Designing a minibinder for tRNA-uridine aminocarboxypropyltransferase

The target was tRNA-uridine aminocarboxypropyltransferase from the Alteromonas/Salinimonas group, possibly a single domain of it.

Target sequence: MRVYCKTCGYPQTTCLCAHIDSREAPASVLILQHHREVGHAKNTARLITLGLSNATVAAGKTREDFSHVESKVDVQSSALIYPGEKSQPIESAAFTSNVPKTLVFIDGSWRQAFALYSQLPWLSALPQWCFNHAPDSNYTIRHTSQPKSLSTLEAVAYSLKTGYGFDSDPLLALQTAMQNSWQGPAHHRR

Starting binder: GFSKESMRLFLELTDMDNDELEEAVSNLSEEEKRITREILEEKMEEQGGDGPEDAIFFYNLLSQ

Predicted complex (target, then binder):
Amino acid sequence: MRVYCKTCGYPQTTCLCAHIDSREAPASVLILQHHREVGHAKNTARLITLGLSNATVAAGKTREDFSHVESKVDVQSSALIYPGEKSQPIESAAFTSNVPKTLVFIDGSWRQAFALYSQLPWLSALPQWCFNHAPDSNYTIRHTSQPKSLSTLEAVAYSLKTGYGFDSDPLLALQTAMQNSWQGPAHHRR
Amino acid sequence: GFSKESMRLFLELTDMDNDELEEAVSNLSEEEKRITREILEEKMEEQGGDGPEDAIFFYNLLSQ
Repeated sequence: MRVYCKTCGYPQTTCLCAHIDSREAPASVLILQHHREVGHAKNTARLITLGLSNATVAAGKTREDFSHVESKVDVQSSALIYPGEKSQPIESAAFTSNVPKTLVFIDGSWRQAFALYSQLPWLSALPQWCFNHAPDSNYTIRHTSQPKSLSTLEAVAYSLKTGYGFDSDPLLALQTAMQNSWQGPAHHRR
Repeated sequence: GFSKESMRLFLELTDMDNDELEEAVSNLSEEEKRITREILEEKMEEQGGDGPEDAIFFYNLLSQ
């Protein structure tokens, strides 16, 4: 019988509580989760809410599903992290000279993120930022054969470090701990 | 631009999982595939070149 930790929500045999160093981020973090990502054990959105006390996840498909967060996102103080045509590099002085109070992220594959972006026209009204110099992903337990893009957790960590000078190492360490708990003999280099 | 009808089809397809997408694309006309592929190419270029695995999967289906 599999027993789950009531605090972190992971199996007790792979409980992550010892690895949680919860911090308040310098900006509120809002994760818009594609409905097909809900309940995936390897999804990093839960780790973000465990590692950041001011991170929120809202899941859905349609604009109505997100109406409760749309009303709380202020265009003048919020920004979307999304690699679109309008996006400017978060590494630029334009970002750091006037940092947003809320960062919005989309949790999903490329198609899922595009679908949500298209369903939520209020996202296109936000200033948009992308990454020019983000490192390759260290999250290896995804079942994909393509070069590794950043996990949602890594995108959050990079944004907070690069834009705000925030120490995001505890958040990245939490991801590493979760990844290590999934590795078996077939995935280990030994 | 693309017509509202072509964009609606594109958006419906992008929200499908791979099995659903495979079936839906197999039922498209050659013209629908061509237009959908052009939209996908434009959106992939807006995001900086080659797309991730799921965008490449979609592109390959449209090119069969």

Every structure and effect reported here came from computed predictions, and none was measured.

Design 1. D54N was predicted to be damaging. In the binder's fourth helix, Asp54 had hydrogen-bonded to target Ser109 and the backbone of Trp110 and Arg111. With asparagine, the binder could not be placed reliably. Backbone NH groups suit a carboxylate, so exchanging one accepting oxygen for a donor probably disrupted this anchor.

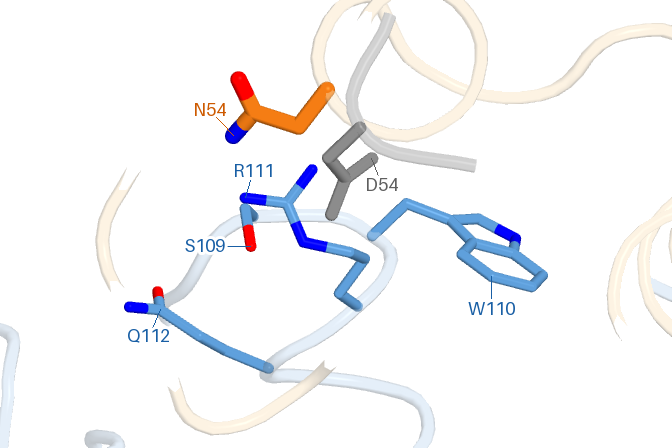
D54N beside target Ser109, Trp110 and Arg111, with the old side chain gray, the new one orange and target residues blue. Only one of the repeated predictions is pictured each time, with dashes for its possible hydrogen bonds; a bond that most other predictions lack is treated as absent in the text.

Design 2. D15E/N18D was predicted to be tolerated. Binder Asp15, in the first helix, had hydrogen-bonded to target His34 and paired with Lys61, whereas the longer glutamate only grazed the surface. In the second helix, Asp18 replaced a hydrogen bond to target Arg111 with a salt bridge. These effects may have cancelled, and neither swap was kept.

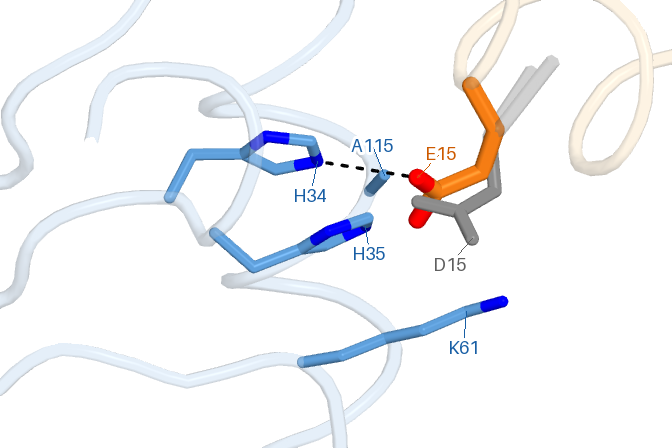
D15E near target His34, Lys61 and Ala115.

Design 3. With L11F/E53K, predicted affinity was lower. Binder Leu11 had rested against target Phe114 and Ser118, and Glu53 against Gln146. No dependable binding mode emerged, so the added bulk in the first helix and the charge reversal in the fourth could not be judged separately.

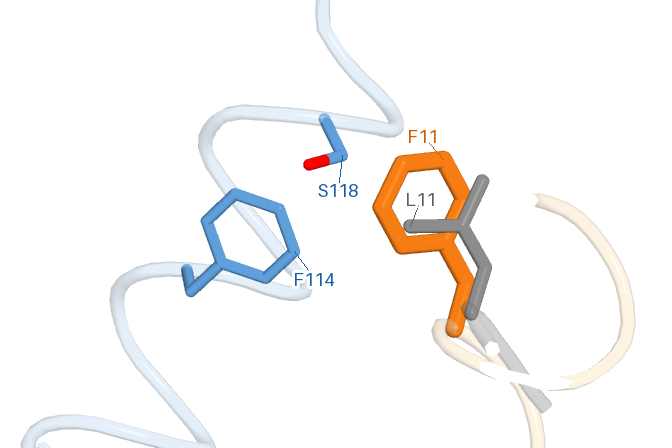
L11F beside target Phe114 and Ser118.

Design 4. E20R/D54N was predicted to bind more weakly, and its placement was uncertain. Binder Glu20 had formed a salt bridge with target Arg36, which an arginine would be expected to repel. However, D54N had already caused a predicted loss alone, so this said little about position 20.

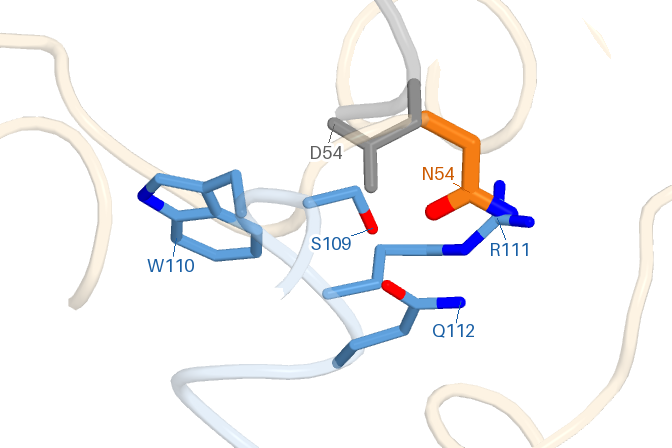
D54N overlaid on the earlier pose, near target Ser109, Trp110 and Arg111.

Design 5. D15N gave a predicted loss. Besides its bonds to target His34 and Lys61, binder Asp15 had touched Ala115 and bonded through its backbone to Arg36. The variant had no well-defined position on the target. Since asparagine is nearly the same size, the missing negative charge was a likely cause.

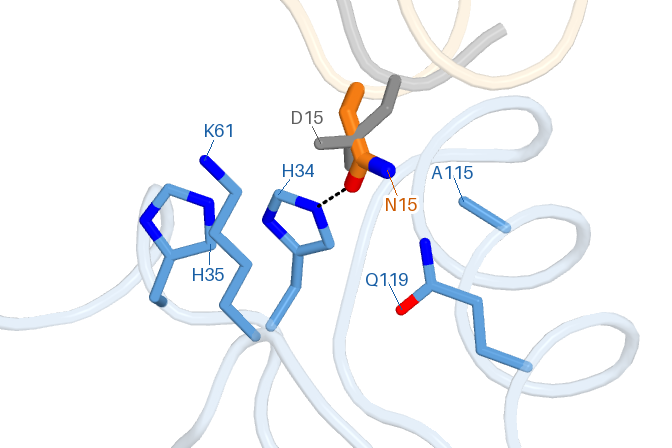
D15N among target His34, His35, Lys61 and Ala115.

Design 6. The modelled interaction got weaker with M44E/E53N. Methionine at binder position 44, in the third helix, had lain against target Trp110, and Glu53 against Gln146. A charged group would be a poor partner for the tryptophan ring, but without a trustworthy model of the complex, either swap could have been responsible.

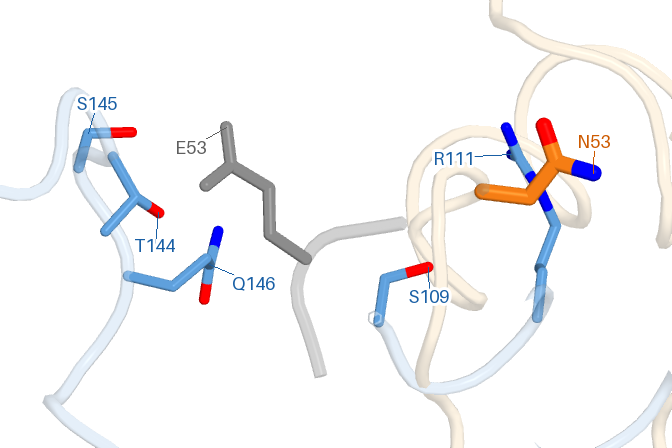
E53N overlaid on the earlier pose, near target Thr144, Ser145 and Gln146.

Design 7. P52V/E53M lowered predicted affinity. Binder Pro52, in the loop before the fourth helix, had touched target Trp110. The swaps removed both its rigid ring and the neighbouring negative charge, and the docking became uncertain. The starting binder remained the running best.

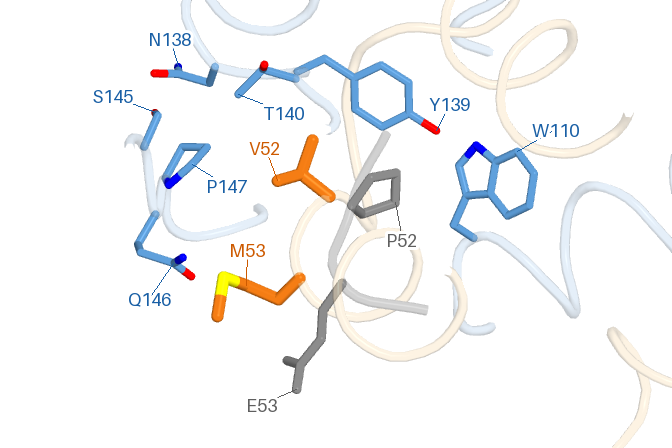
P52V/E53M near target Trp110, Ser145, Gln146 and Pro147.

Design 8. T14I produced a large predicted gain. Binder Thr14, in the first helix, had only brushed target Arg111, Phe114 and Ala115, while isoleucine packed against all three. Replacing a hydroxyl with more hydrocarbon probably filled an underused, largely nonpolar space. The binder also shifted: its Asp54 gained a salt bridge to target Arg111 and its Gln47 settled against Tyr82, while its Leu11 left Ser118. This became the running best.

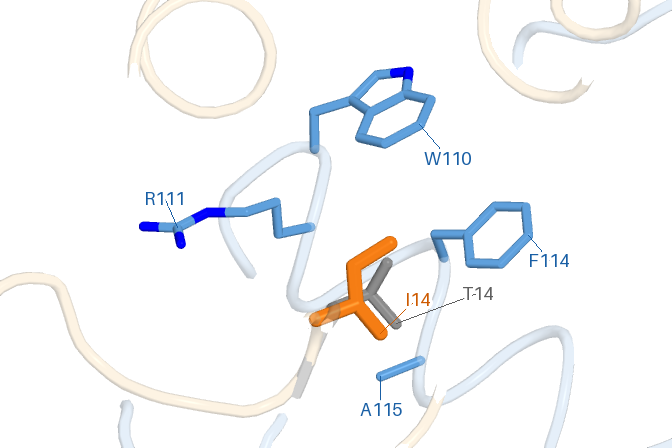
T14I among target Trp110, Arg111, Phe114 and Ala115.

Design 9. N18D/G49A was predicted to be advantageous. Binder Asp18 again turned a hydrogen bond with target Arg111 into a salt bridge. In the loop after the third helix, Gly49 had made no lasting contact, but alanine's methyl group reached target Trp110. Either could have helped, and both were carried forward.

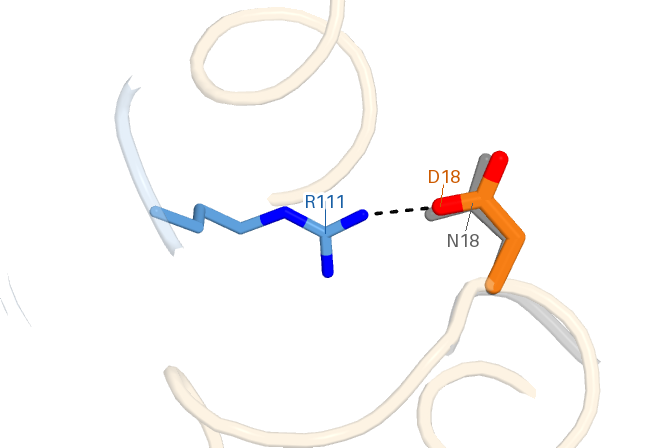
N18D beside target Arg111.

Design 10. D15F/D54F was predicted to bind far more weakly than the running best. Binder Asp15 had bonded to target His34, and Asp54 to Ser109, Trp110 and Arg111. Bulky phenyl rings can supply neither those hydrogen bonds nor the salt bridge to Arg111, which plausibly explained why no convincing complex was found.

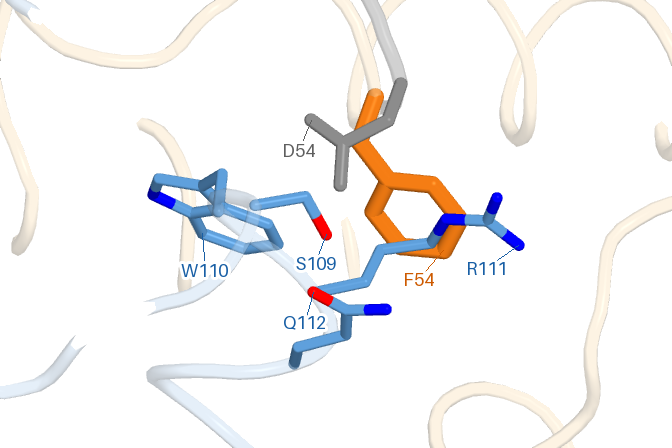
D54F overlaid on the earlier pose, near target Ser109, Trp110 and Arg111.

Design 11. For D54T/F58E, predicted affinity was much lower. Threonine removed the binder's Asp54 carboxylate, and glutamate replaced Phe58, which had packed against target Arg111 one helical turn away. The binding mode was unresolved. Losing Asp54 fitted the earlier results, although the two swaps were not separated.

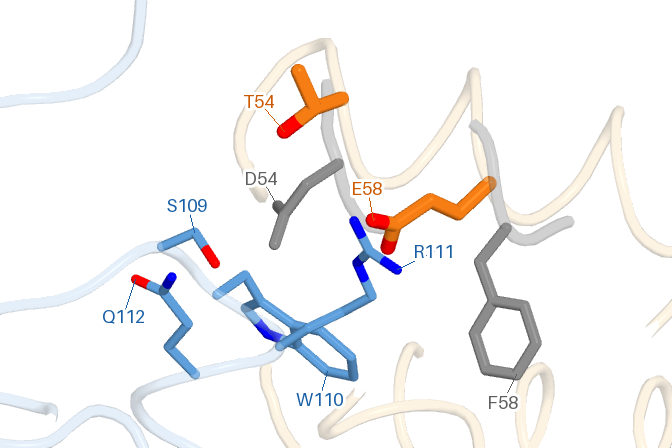
D54T/F58E overlaid on the earlier pose, near target Ser109, Trp110 and Arg111.

Design 12. E53F caused a large predicted loss, leaving the binder without a reliable placement. Binder Glu53 had no persistent target contact in the running best, so contacts did not explain this. Every design that replaced it fared worse, perhaps because its charge suited the basic surface nearby or the start of its own helix.

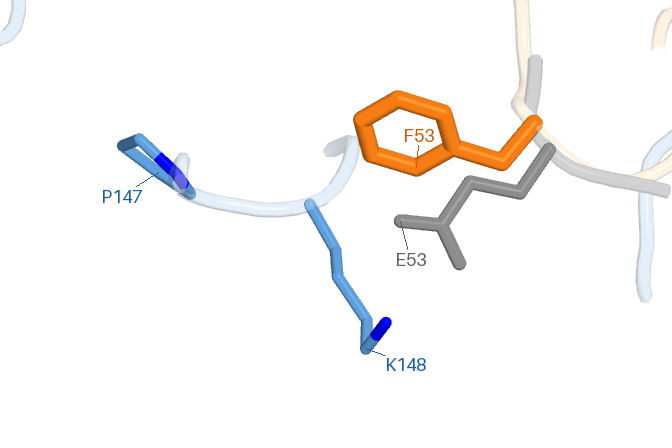
E53F overlaid on the earlier pose, near target Pro147 and Lys148.

Design 13. P52I made the modelled interaction stronger. Like proline, isoleucine in this binder loop lay against target Trp110. Binder Lys43 also regained contact with Trp110, and the Met16 backbone its hydrogen bond to target Arg111. The larger side chain or freer backbone may have seated the binder better. The swap joined the running best.

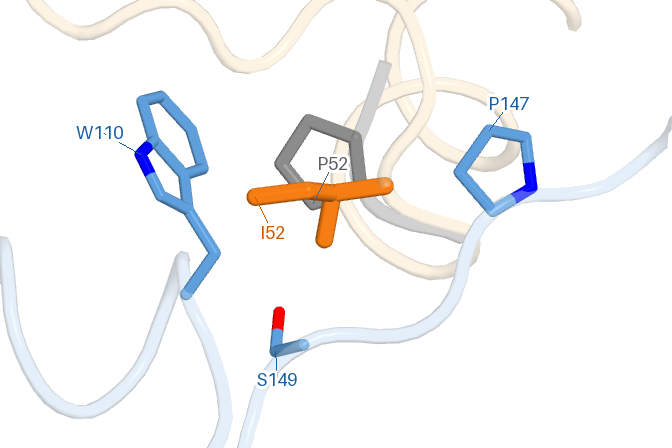
P52I near target Trp110, Pro147 and Ser149.

Design 14. Predicted affinity was lower with L40A. Binder Leu40, in the third helix, had reached target Trp110, but alanine fell short. Binder Lys43 lost Trp110 too, and the hydrogen bonds from Asp15 to target His34 and from Met16 to target Arg111 disappeared. Although binder Phe57 picked up Arg111, leucine's bulk apparently supported the wider interface.

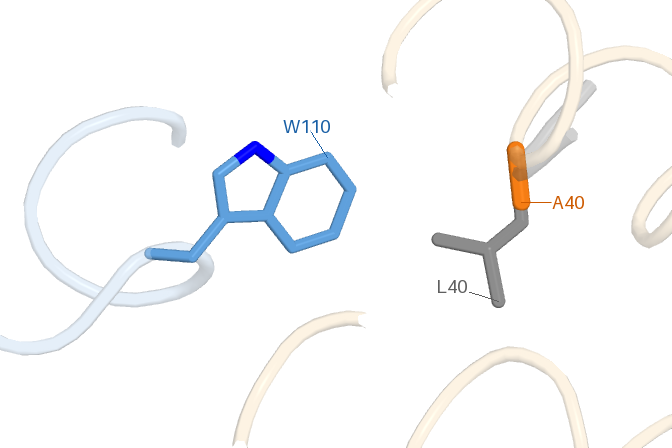
L40A beside target Trp110.

Design 15. M16Q/A49I was predicted to be damaging. Binder Gln16, in the first loop, kept the backbone hydrogen bond to target Arg111, and Ile49 touched Trp110 as alanine had. However, binder Met44 and Gln47 no longer packed against that tryptophan. Isoleucine may have crowded them out, though M16Q could also have contributed.

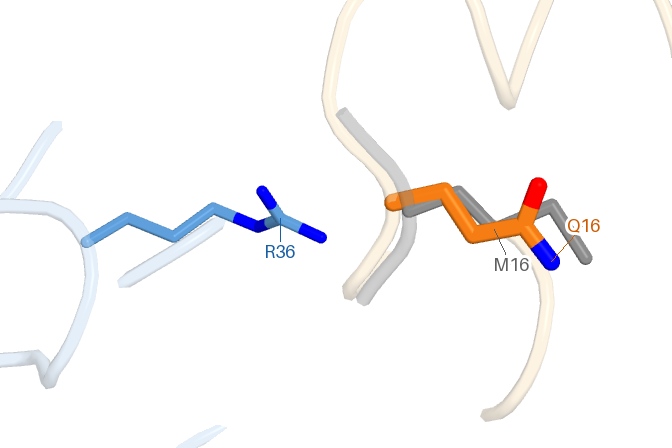
M16Q near target Arg36.

Design 16. With I14L/I52V, the modelled interaction got much weaker. Binder Leu14 kept target Arg111 and Phe114 but lost isoleucine's contacts with Trp110 and Ala115, while Val52 still touched Trp110. Binder Asp15 also left Ala115, and Leu11 returned to target Ser118. This suggested that branching shape mattered at position 14, although the smaller valine may have shared the blame.

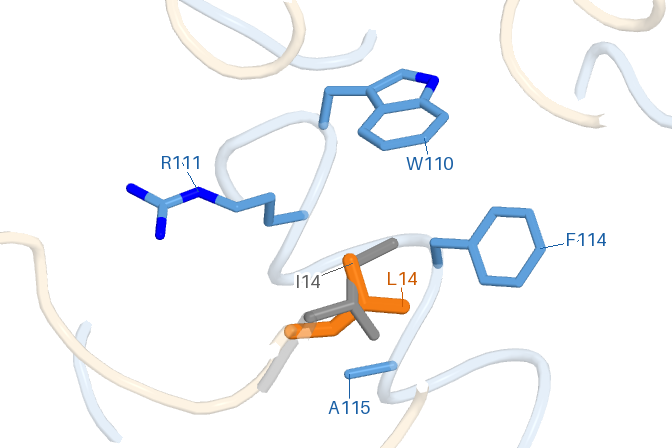
I14L among target Trp110, Arg111, Phe114 and Ala115.

Design 17. E20D left predicted affinity about the same. Binder Glu20 now only skimmed target Arg36, and the shorter aspartate made no lasting contact, while the binder's Met16 backbone gained a hydrogen bond to Arg36. Position 20 seemed peripheral, and the swap was not kept.

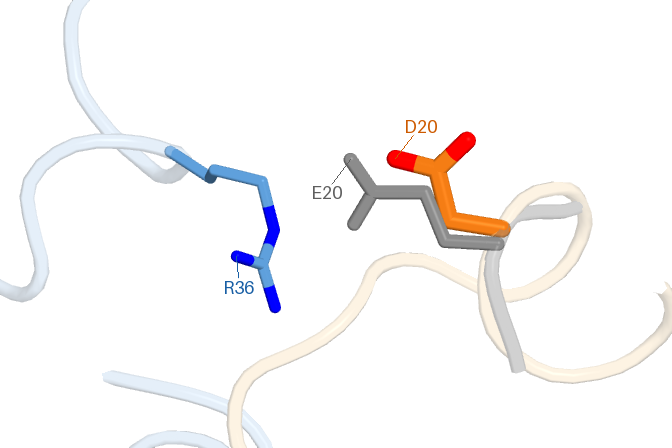
E20D near target Arg36.

The best overall was design 13, carrying T14I/N18D/G49A/P52I. It had a confidently modelled interface and was predicted to bind far more tightly than the starting binder.

Final binder: GFSKESMRLFLELIDMDDDELEEAVSNLSEEEKRITREILEEKMEEQGADGIEDAIFFYNLLSQ

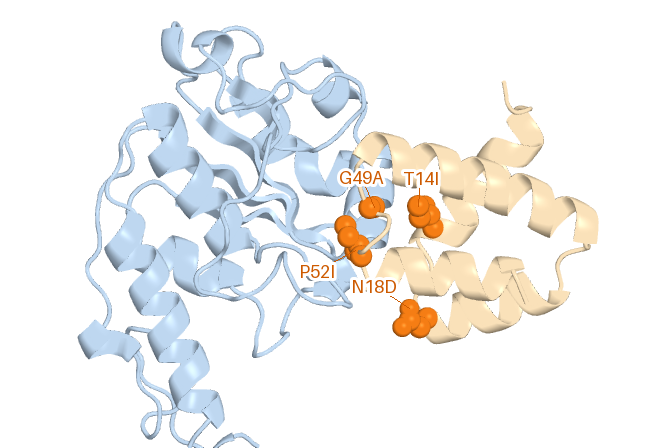
The final complex, with the target pale blue, the binder pale orange and side chains that differ from the start as orange spheres.

The predictions favored a binder built around target Trp110, Arg111 and Phe114. Isoleucine at binder position 14 touched all three and gave the largest gain, with Phe10 and Leu11 also covering Phe114. Around Trp110, the preferred arrangement was mostly nonpolar: Leu40, Met44, a small Ala49 and Ile52, with Gln47 hydrogen-bonding to the tryptophan and to target Tyr82.

The polar sites favored short acidic side chains on the binder: Asp54 for target Ser109, Arg111 and the adjoining backbone, Asp15 for His34, and probably Asp18 for Arg111. The predictions argued against neutralizing Asp15 or Asp54, replacing Glu53 or trimming Leu40. Less certainly, since the swaps came in pairs, they also discouraged leucine at 14, a charge at 44 and extra bulk at 49.